# Side-chain swaps in a nanobody against an NlpC/P60 family protein

An arginine beside a patch of aliphatic side chains marked the nanobody's site on the target, an NlpC/P60 family protein from Enterobacterales. All structures and binding outcomes were computational estimates, and none was measured.

Target sequence: STSEQQETGKSISRAQLRTGDLVLFRAGSTGRHVGIYLGNNQFVHASTSSGLTISSMDEPYWKKRYNEARRVLSRS

Starting nanobody: EVQLVESGGGLVQPGRSLTLSCAASGFLSSDTIDGWYRQAPGKQRELVAAIGRKKPYYADSVKGRFTISRDNAKNSIYLQMNSLRPEDTALYYCAAIEDSTADEYWGQGTQVTVSS

Structure prediction before any mutation:
Amino acid sequence: STSEQQETGKSISRAQLRTGDLVLFRAGSTGRHVGIYLGNNQFVHASTSSGLTISSMDEPYWKKRYNEARRVLSRS
Amino acid sequence: EVQLVESGGGLVQPGRSLTLSCAASGFLSSDTIDGWYRQAPGKQRELVAAIGRKKPYYADSVKGRFTISRDNAKNSIYLQMNSLRPEDTALYYCAAIEDSTADEYWGQGTQVTVSS
């Protein structure tokens, strides 16, 4: 009952990640860096030097900087 | 405010092609991750293709058949879909996600139906 409303919120647990969800990290000069989850603990994200790059959430750099996941929703 | 509007969906036979367009109104940063997602009935939404400054990303199921591109002068994002299959049937959404703020901009979706 009440859990159904919480599953539609903007923040989700790591266990609830689905392909296409956003993963947010504490990185960069702004303190925020976003990627798009691809499954299997991988995500695609922008690099100023190489364009889109696929990285692993298990890599120490990203693991230490993981902040939250966000469910992408279609707005009507 | 930024609005994204998709167009180009429709009903097509297997093996045919469609081009989806996504026109952005307002100001989009050149540092967005632009992408196309799709969702079939009863399925989870999936990322189909994404493009940033350089090399694009494609889901394995569409590699070699779909091409994403961005036209900065027209403030538009495109998805060329060739060799369409019934399993490509879905509601297709374009999205732009600001890298540094995680601000999300979404279209309303355009339906693609591939049926004989």
């Amino acid at each position: 009952s009440t859990s159904e409303q919480q599953e539609t919120g903007k923040s989700i647990s790591r266990a609830q990640l689905r392909t296409g969800d956003l993963v947010l990290f504490r990185a960069g000069s702004t303190g925020r860096h976003v990627g798009i989850y691809l499954g299997n603990n991988q995500f695609v994200h922008a690099s100023t030097s190489s364009g889109l790059t696929i990285s692993s959430m298990d890599e120490p750099y990203w693991k230490k900087r993981y902040n939250e996941a966000r469910r992408v929703l279609s707005r009507s | 405010e930024v609005q994204l509007v998709e167009s180009g969906g429709g009903l097509v036979q297997p093996g045919r092609s469609l081009t989806l367009s996504c026109a952005a109104s307002g100001f989009l940063s050149s540092d967005t991750i632009d992408g196309w997602y799709r969702q079939a009935p009863g399925k989870q939404r999936e990322l189909v293709a994404a493009i940033g400054r350089k090399k694009p990303y494609y889901a394995d199921s569409v590699k070699g058949r779909f091409t994403i591109s961005r036209d900065n002068a027209k403030n538009s994002i495109y998805l060329q879909m060739n060799s369409l299959r019934p399993e490509d049937t879905a509601l297709y959404y374009c999205a732009a996600i600001e890298d540094s703020t995680a601000d999300e901009y979404w279209g309303q979706g355009t339906q693609v139906t591939v049926s004989s």

Residues were numbered sequentially along each chain, not by an antibody scheme. The target's arginine, Arg70, initially engaged the binder's CDR3, while CDR1, CDR2 and the framework covered nearby surface. Each design was made from, and compared with, the best sequence so far, called the template.

## Design 1: I97V

In CDR3, I97V shortened an isoleucine that rested against target Leu22, Val34 and Ile36. As modeled, the swap appeared to impair binding, and it was dropped. The variant could not be placed reliably on the target, so the loss of hydrophobic packing was only a plausible explanation.

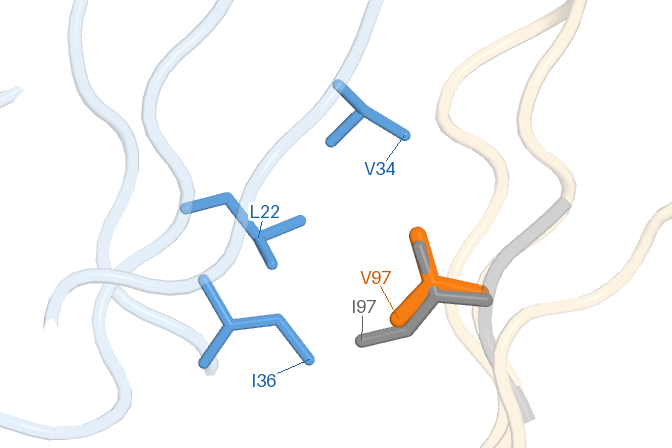
I97V beside target Leu22, Val34 and Ile36, with the old side chain gray, the new one orange and target residues blue. These views use one predicted model apiece and draw its polar contacts as dashes; the text follows the consensus of the predictions, so the two can differ.

## Design 2: A50M

A50M enlarged a CDR2 alanine that only grazed target Leu52. The prediction was essentially no change in binding, and the template stood. Met50 reached target Ile36 while binder Leu47 lost hold of it, suggesting that one hydrophobic contact had merely replaced another.

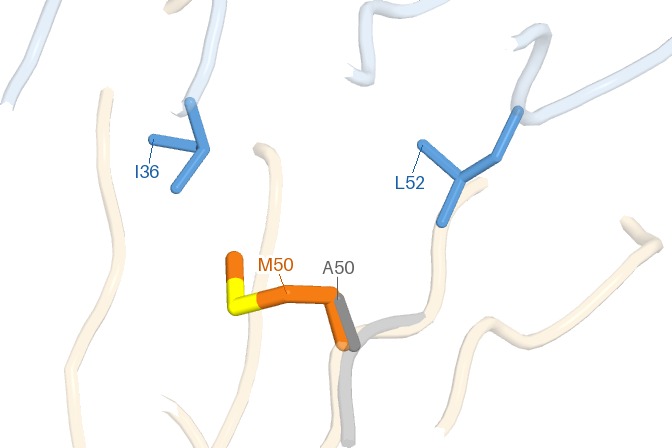
A50M with target Ile36 and Leu52.

## Design 3: A102S

A102S added a hydroxyl to a CDR3 alanine that touched target Leu24 and hydrogen-bonded through its backbone to target Arg70. Compared with the template, it produced equivalent predicted binding and was not kept. Serine added hydrogen bonds to target Arg32 and Arg70 but gave up Leu24, perhaps an even trade.

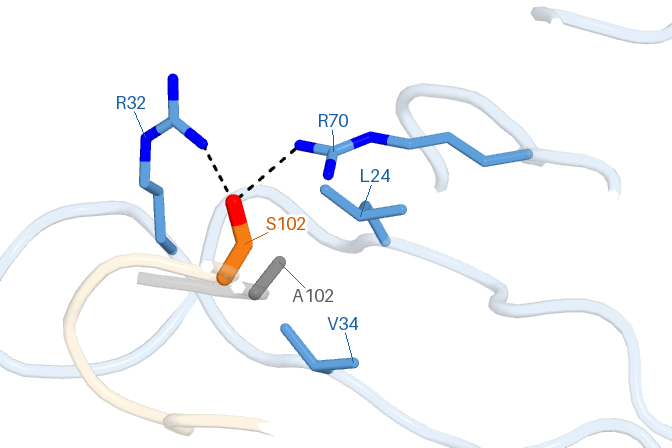
A102S with target Leu24, Arg32, Val34 and Arg70.

## Design 4: I33E

I33E put an acid in place of the CDR1 isoleucine lying against target His45 and Ala46. Computed affinity was lower than the template's, so isoleucine stayed. No dependable pose emerged, but burying a carboxylate there probably carried a desolvation cost.

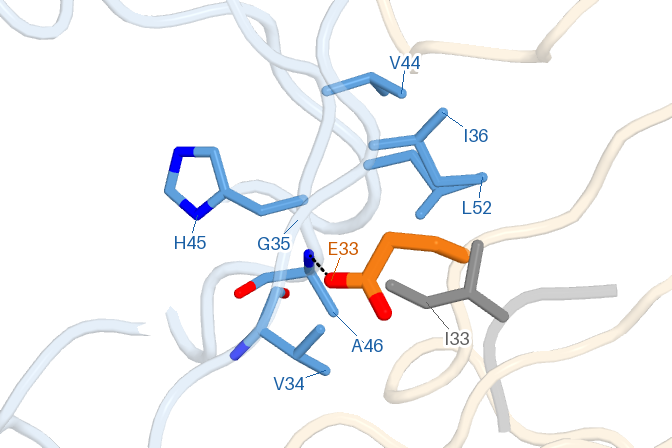
I33E with target Val34, Ile36, His45, Ala46 and Leu52.

## Design 5: E98D

E98D shortened a CDR3 glutamate in marginal contact with target Val34. In the model, binding appeared unaffected, and the swap was set aside. Aspartate was equally peripheral, which probably explained why length mattered little.

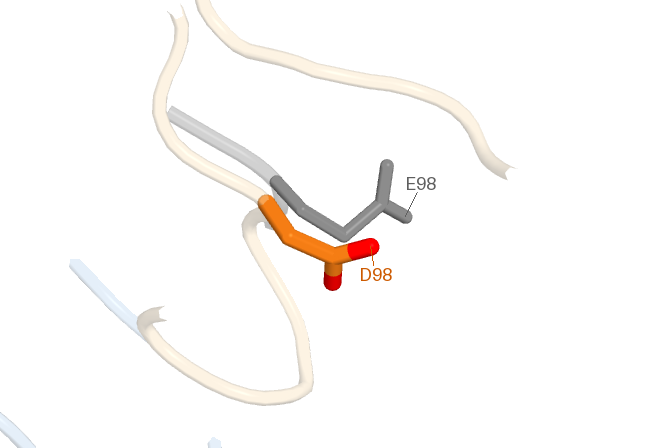
E98D, with no target residue close enough to draw.

## Design 6: Y57E, E98P, D99E, E104D

Y57E replaced a CDR2 tyrosine covering target Leu38, Val44 and Ile54. In CDR3, E98P and D99E altered residues skimming the target around Val34, while E104D shortened a glutamate that touched target Leu22 and formed a salt bridge with Arg70. The predicted result was a worse binder, and all four swaps were discarded. Without a reliable pose or separate tests, none could be blamed, although losing aromatic packing or reach toward Arg70 could have contributed.

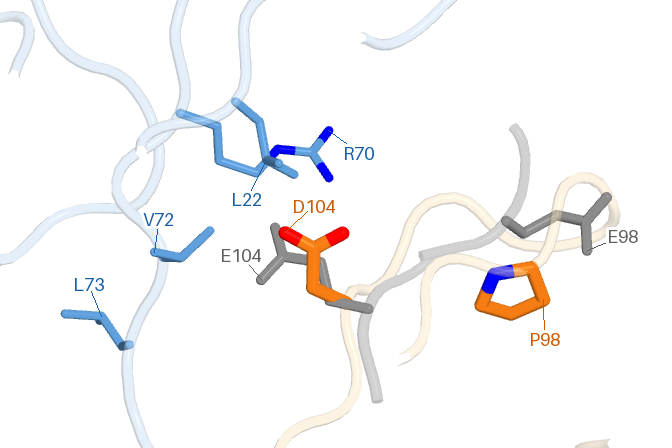
E104D and E98P, laid onto the template's pose, with target Leu22, Arg70, Val72 and Leu73.

## Design 7: I33T, S100V, T101N, A102Y

I33T changed the binder's contact with target His45 and Ala46. It came with three CDR3 swaps: S100V near target Thr30 and Arg32, T101N at a backbone hydrogen bond to Arg32, and A102Y at the contact with target Leu24 and Arg70. Relative to the template, the set produced looser predicted binding and was rejected. The binding geometry was uncertain, leaving the individual effects unresolved.

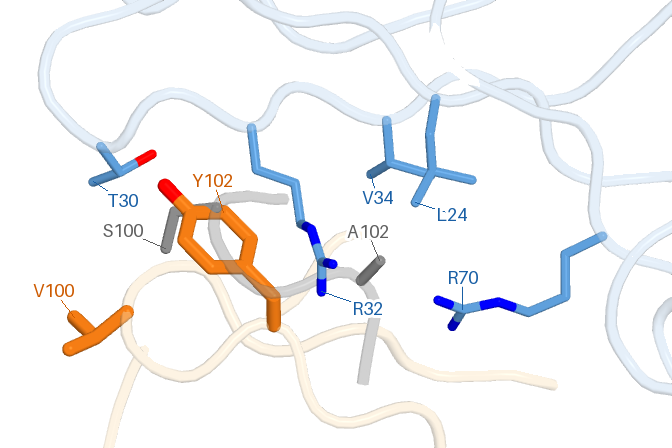
A102Y and S100V, laid onto the template's pose, with target Leu24, Thr30, Arg32 and Arg70.

## Design 8: S100E

S100E introduced a charge where the CDR3 serine brushed target Thr30 and Arg32. Expected affinity was similar to that of the template, which was retained. Glutamate formed no salt bridge with Arg32 and probably remained largely in solvent.

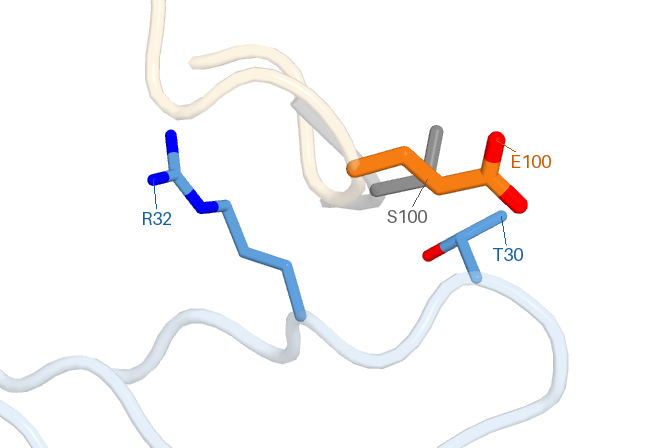
S100E with target Thr30 and Arg32.

## Design 9: Y57W

Y57W widened the CDR2 ring lying on target Leu38, Val44 and Ile54. The swap appeared to leave modeled binding unaffected and was not adopted. Of those partners, tryptophan kept only Leu38. New hydrogen bonds elsewhere may have offset this loss and that of the salt bridge to target Arg70.

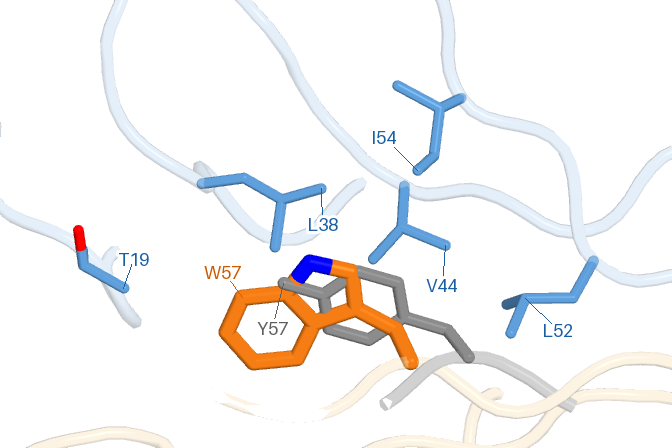
Y57W with target Thr19, Leu38, Val44, Leu52 and Ile54.

## Design 10: S100V

S100V made the serine at the edge of target Thr30 and Arg32 hydrophobic. The calculation indicated no real change in binding, so serine remained. Valine settled against Thr30, but contacts elsewhere were both gained and lost, apparently with no net benefit.

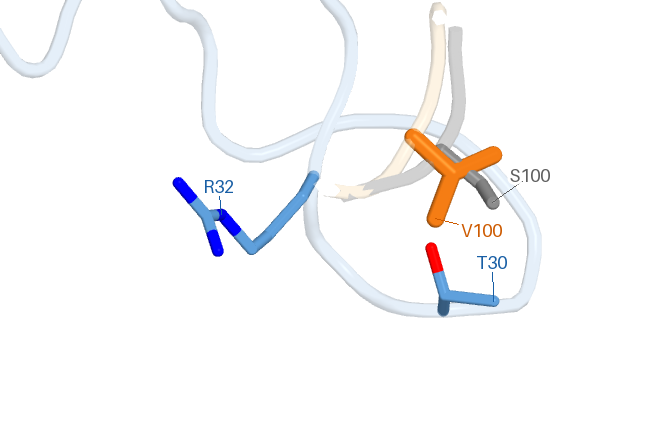
S100V with target Thr30 and Arg32.

## Design 11: I33R

I33R placed a long, positive side chain where isoleucine met target His45 and Ala46. Against the template, it gave looser computed binding and was dropped. No trustworthy pose was found. Since glutamate had also fared worse, this partly hydrophobic surface seemed to disfavor charge of either sign.

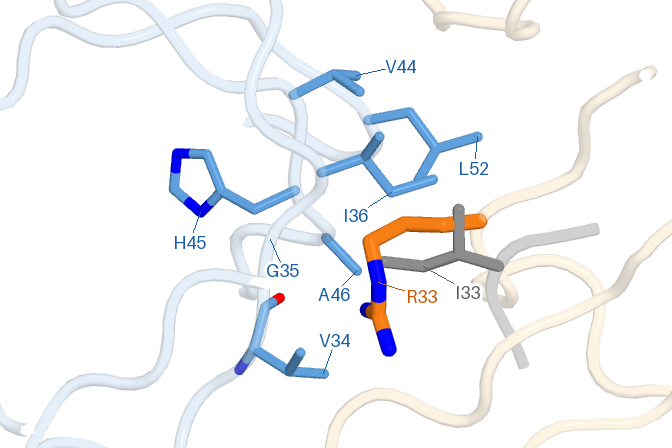
I33R with target Val34, Ile36, His45, Ala46 and Leu52.

## Design 12: E98N

E98N removed the charge from the CDR3 residue that scarcely reached target Val34. Predicted affinity was similar, and the template was unchanged. Asparagine stayed on the fringe, consistent with a side chain of little importance. The salt bridge to target Arg70 again disappeared without an evident net penalty.

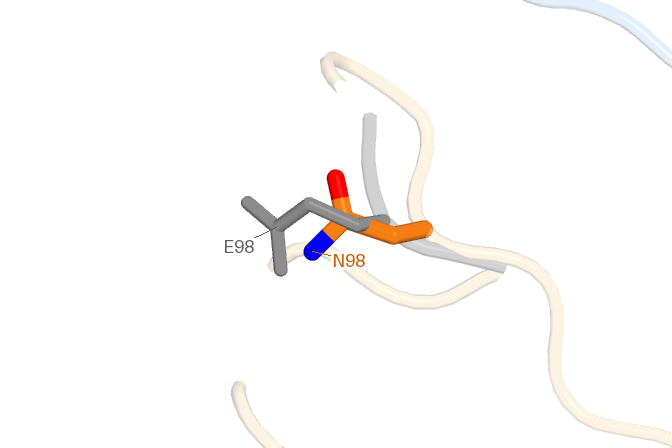
E98N, with no target residue near enough to show.

## Design 13: A102W

A102W put an indole on the small CDR3 residue adjoining target Leu24 and Arg70. The prediction was a better binder, which became the template. Trp102 preserved both contacts, spread onto target Arg32 and Asn67, and hydrogen-bonded to the backbone of target His33. Binder Asp99 and Ser100 also gained packing against target His33 and Thr30, respectively. The indole probably filled space that alanine and serine left empty, offering both a broad face and a hydrogen-bond donor.

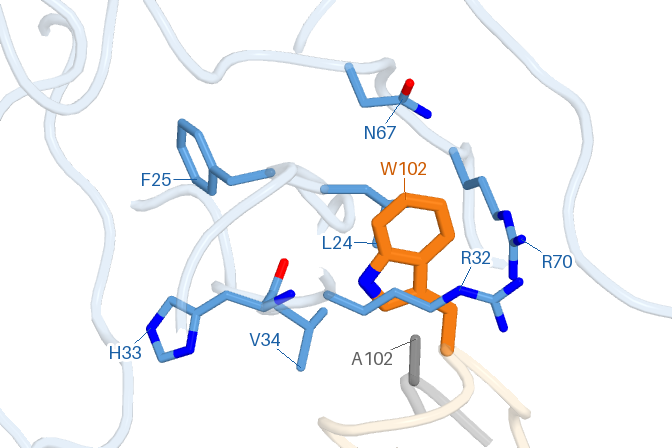
A102W with target Leu24, Arg32, His33, Asn67 and Arg70.

## Design 14: T101Y

T101Y enlarged the neighboring threonine, whose backbone hydrogen-bonded to target Arg32. When modeled, the swap appeared to impair binding, and it was not carried forward. Tyrosine lost that bond and hardly engaged Arg32, while binder Trp102 lost its bond to target His33. The added bulk may have unseated the loop.

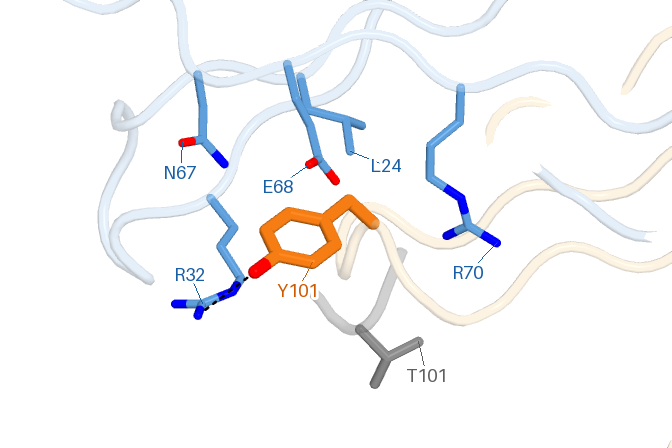
T101Y, with the old binder laid onto the new pose, beside target Leu24, Arg32, Asn67 and Arg70.

## Design 15: G52F

G52F added a ring to a CDR2 glycine that made only glancing contact with target Leu52. Compared with the template, it produced tighter predicted binding and was carried forward alongside A102W. Phe52 lay against target Ala46, Gly51 and Leu52. The small alanine and glycine probably left room for a flat ring to bury nonpolar surface.

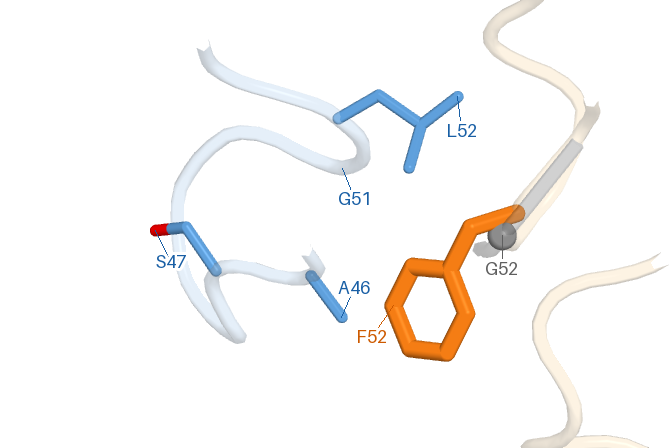
G52F with target Ala46, Ser47, Gly51 and Leu52.

## Design 16: I51V, Y57R, W102Y, E104I

In CDR2, I51V trimmed a residue grazing target Leu52, and Y57R replaced the ring on target Leu38 and Ile54. In CDR3, W102Y changed the indole against target Leu24, Arg32 and Asn67, and E104I removed the glutamate contacting target Thr8, Gly9, Leu22 and Arg70. Computed affinity was far lower than the template's, and the set was rejected.

Tyr102 did not reach Asn67, and Ile104 kept only Leu22, losing the salt bridge. Arg57 brought charge onto target Leu52 and Ile54, while binder Arg45 paired with target Asp21 but approached the like-charged Arg71. Several of these changes could have hurt, and none was isolated.

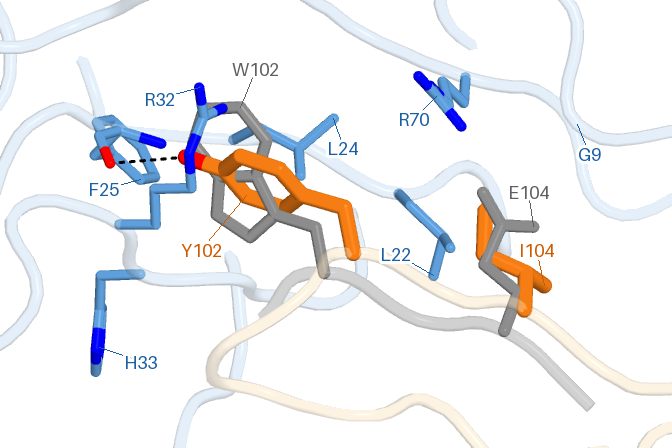
W102Y and E104I with target Leu22, Leu24, Phe25, Arg32, His33 and Arg70.

## Design 17: Y57F

Y57F removed the hydroxyl from the tyrosine on target Leu38 and Ile54. Binding appeared unaffected in the model, and the template stood. Phenylalanine held both contacts and also touched target Val44, suggesting that the hydroxyl was dispensable.

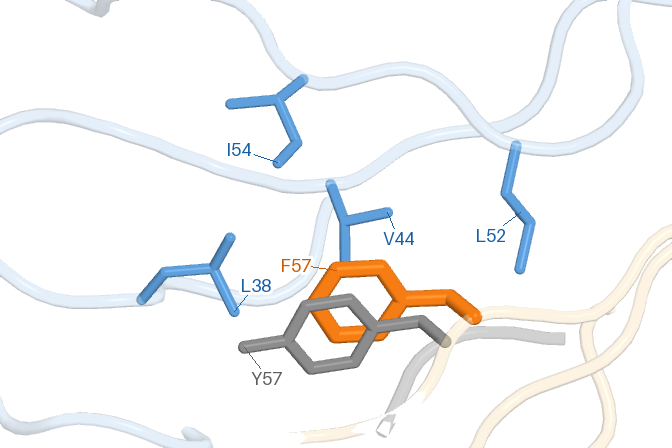
Y57F with target Leu38, Val44, Leu52 and Ile54.

## Design 18: I33F

I33F set a larger hydrophobic residue at the CDR1 contact with target His45 and Ala46. The predicted outcome was a far worse binder, so isoleucine was kept. Phenylalanine additionally touched target Val34, Ile36 and Leu52, but binder Asp99 and Trp102 both lost their hydrogen bonds to target His33. The ring may have acted as a wedge, gaining local contact at the expense of CDR3.

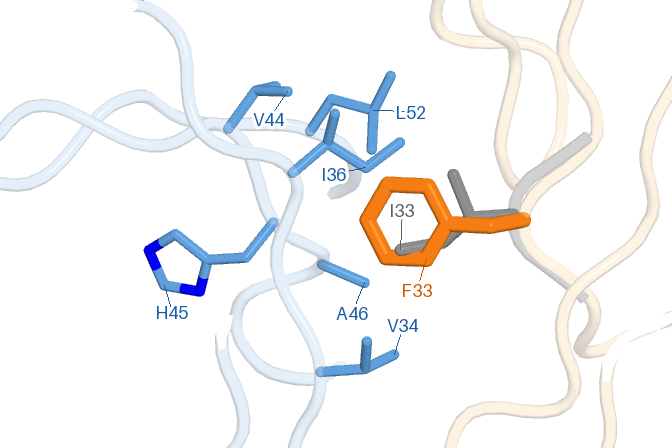
I33F with target Val34, Ile36, His45, Ala46 and Leu52.

## Design 19: L28I, D34L, R53N, Y57F

L28I and D34L changed CDR1 residues with no persistent target contact. In CDR2, R53N replaced an arginine brushing target Thr48, and Y57F again altered the ring on target Leu38 and Ile54. Together they produced tighter predicted binding than the template, and all were kept.

Phe57 added target Val44, while the other new residues made no lasting contact. Binder Ile33 reached target Leu52, and binder Gln44 hydrogen-bonded to target Arg18. Because Y57F alone had been neutral, the other swaps probably contributed, perhaps by shaping the loops, but the contacts did not show how.

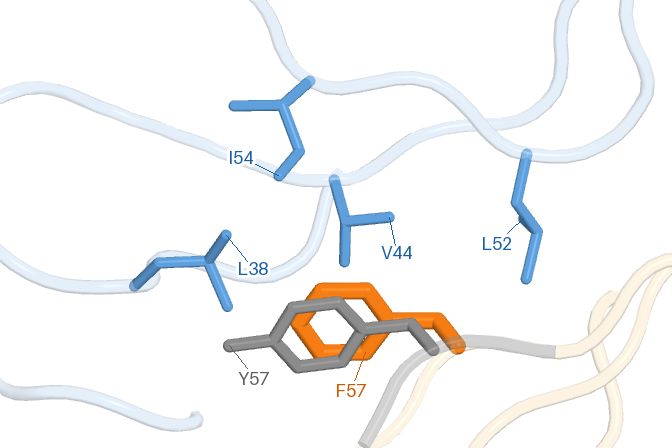
Y57F in the combined variant, with target Leu38, Val44, Leu52 and Ile54.

## The resulting nanobody

Design 19 was the best overall, with far better predicted binding than the start. It carried L28I, D34L, G52F, R53N, Y57F and A102W.

Final sequence: EVQLVESGGGLVQPGRSLTLSCAASGFISSDTILGWYRQAPGKQRELVAAIFNKKPFYADSVKGRFTISRDNAKNSIYLQMNSLRPEDTALYYCAAIEDSTWDEYWGQGTQVTVSS

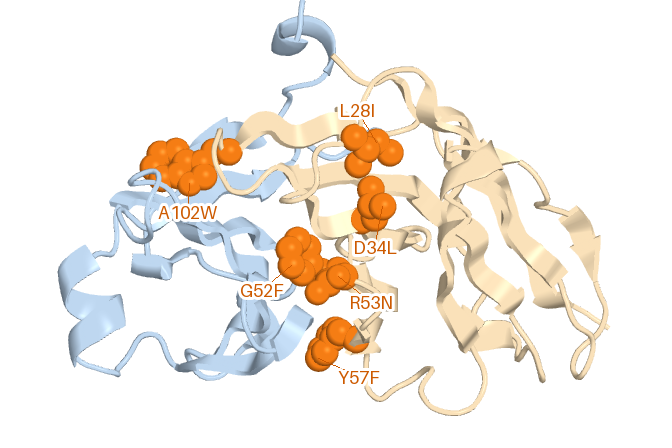
The final complex, with the target pale blue, the binder pale orange and side chains that differ from the start as orange spheres.

## What the target wanted from a binder

The predictions favored aromatic rings at two positions where small residues had left target surface uncovered: Trp102 against target Leu24, Arg32 and Asn67, and Phe52 against target Ala46, Gly51 and Leu52. They also favored isoleucine at binder positions 33 and 97, on the target's strands. Position 57 accepted tyrosine, phenylalanine or tryptophan near target Leu38. Binder Glu104 complemented target Arg70, although it was never swapped alone, and framework residues Tyr37, Leu47 and Trp106 supplied untested contacts. Positions 98 and 100 tolerated every single swap tried, without gain.

The predictions argued against charge or a bulky ring at binder position 33, shortening at 97 and tyrosine at 101. Added bulk was favored only where it covered new surface while preserving the CDR3 hydrogen bonds to target Arg32 and His33.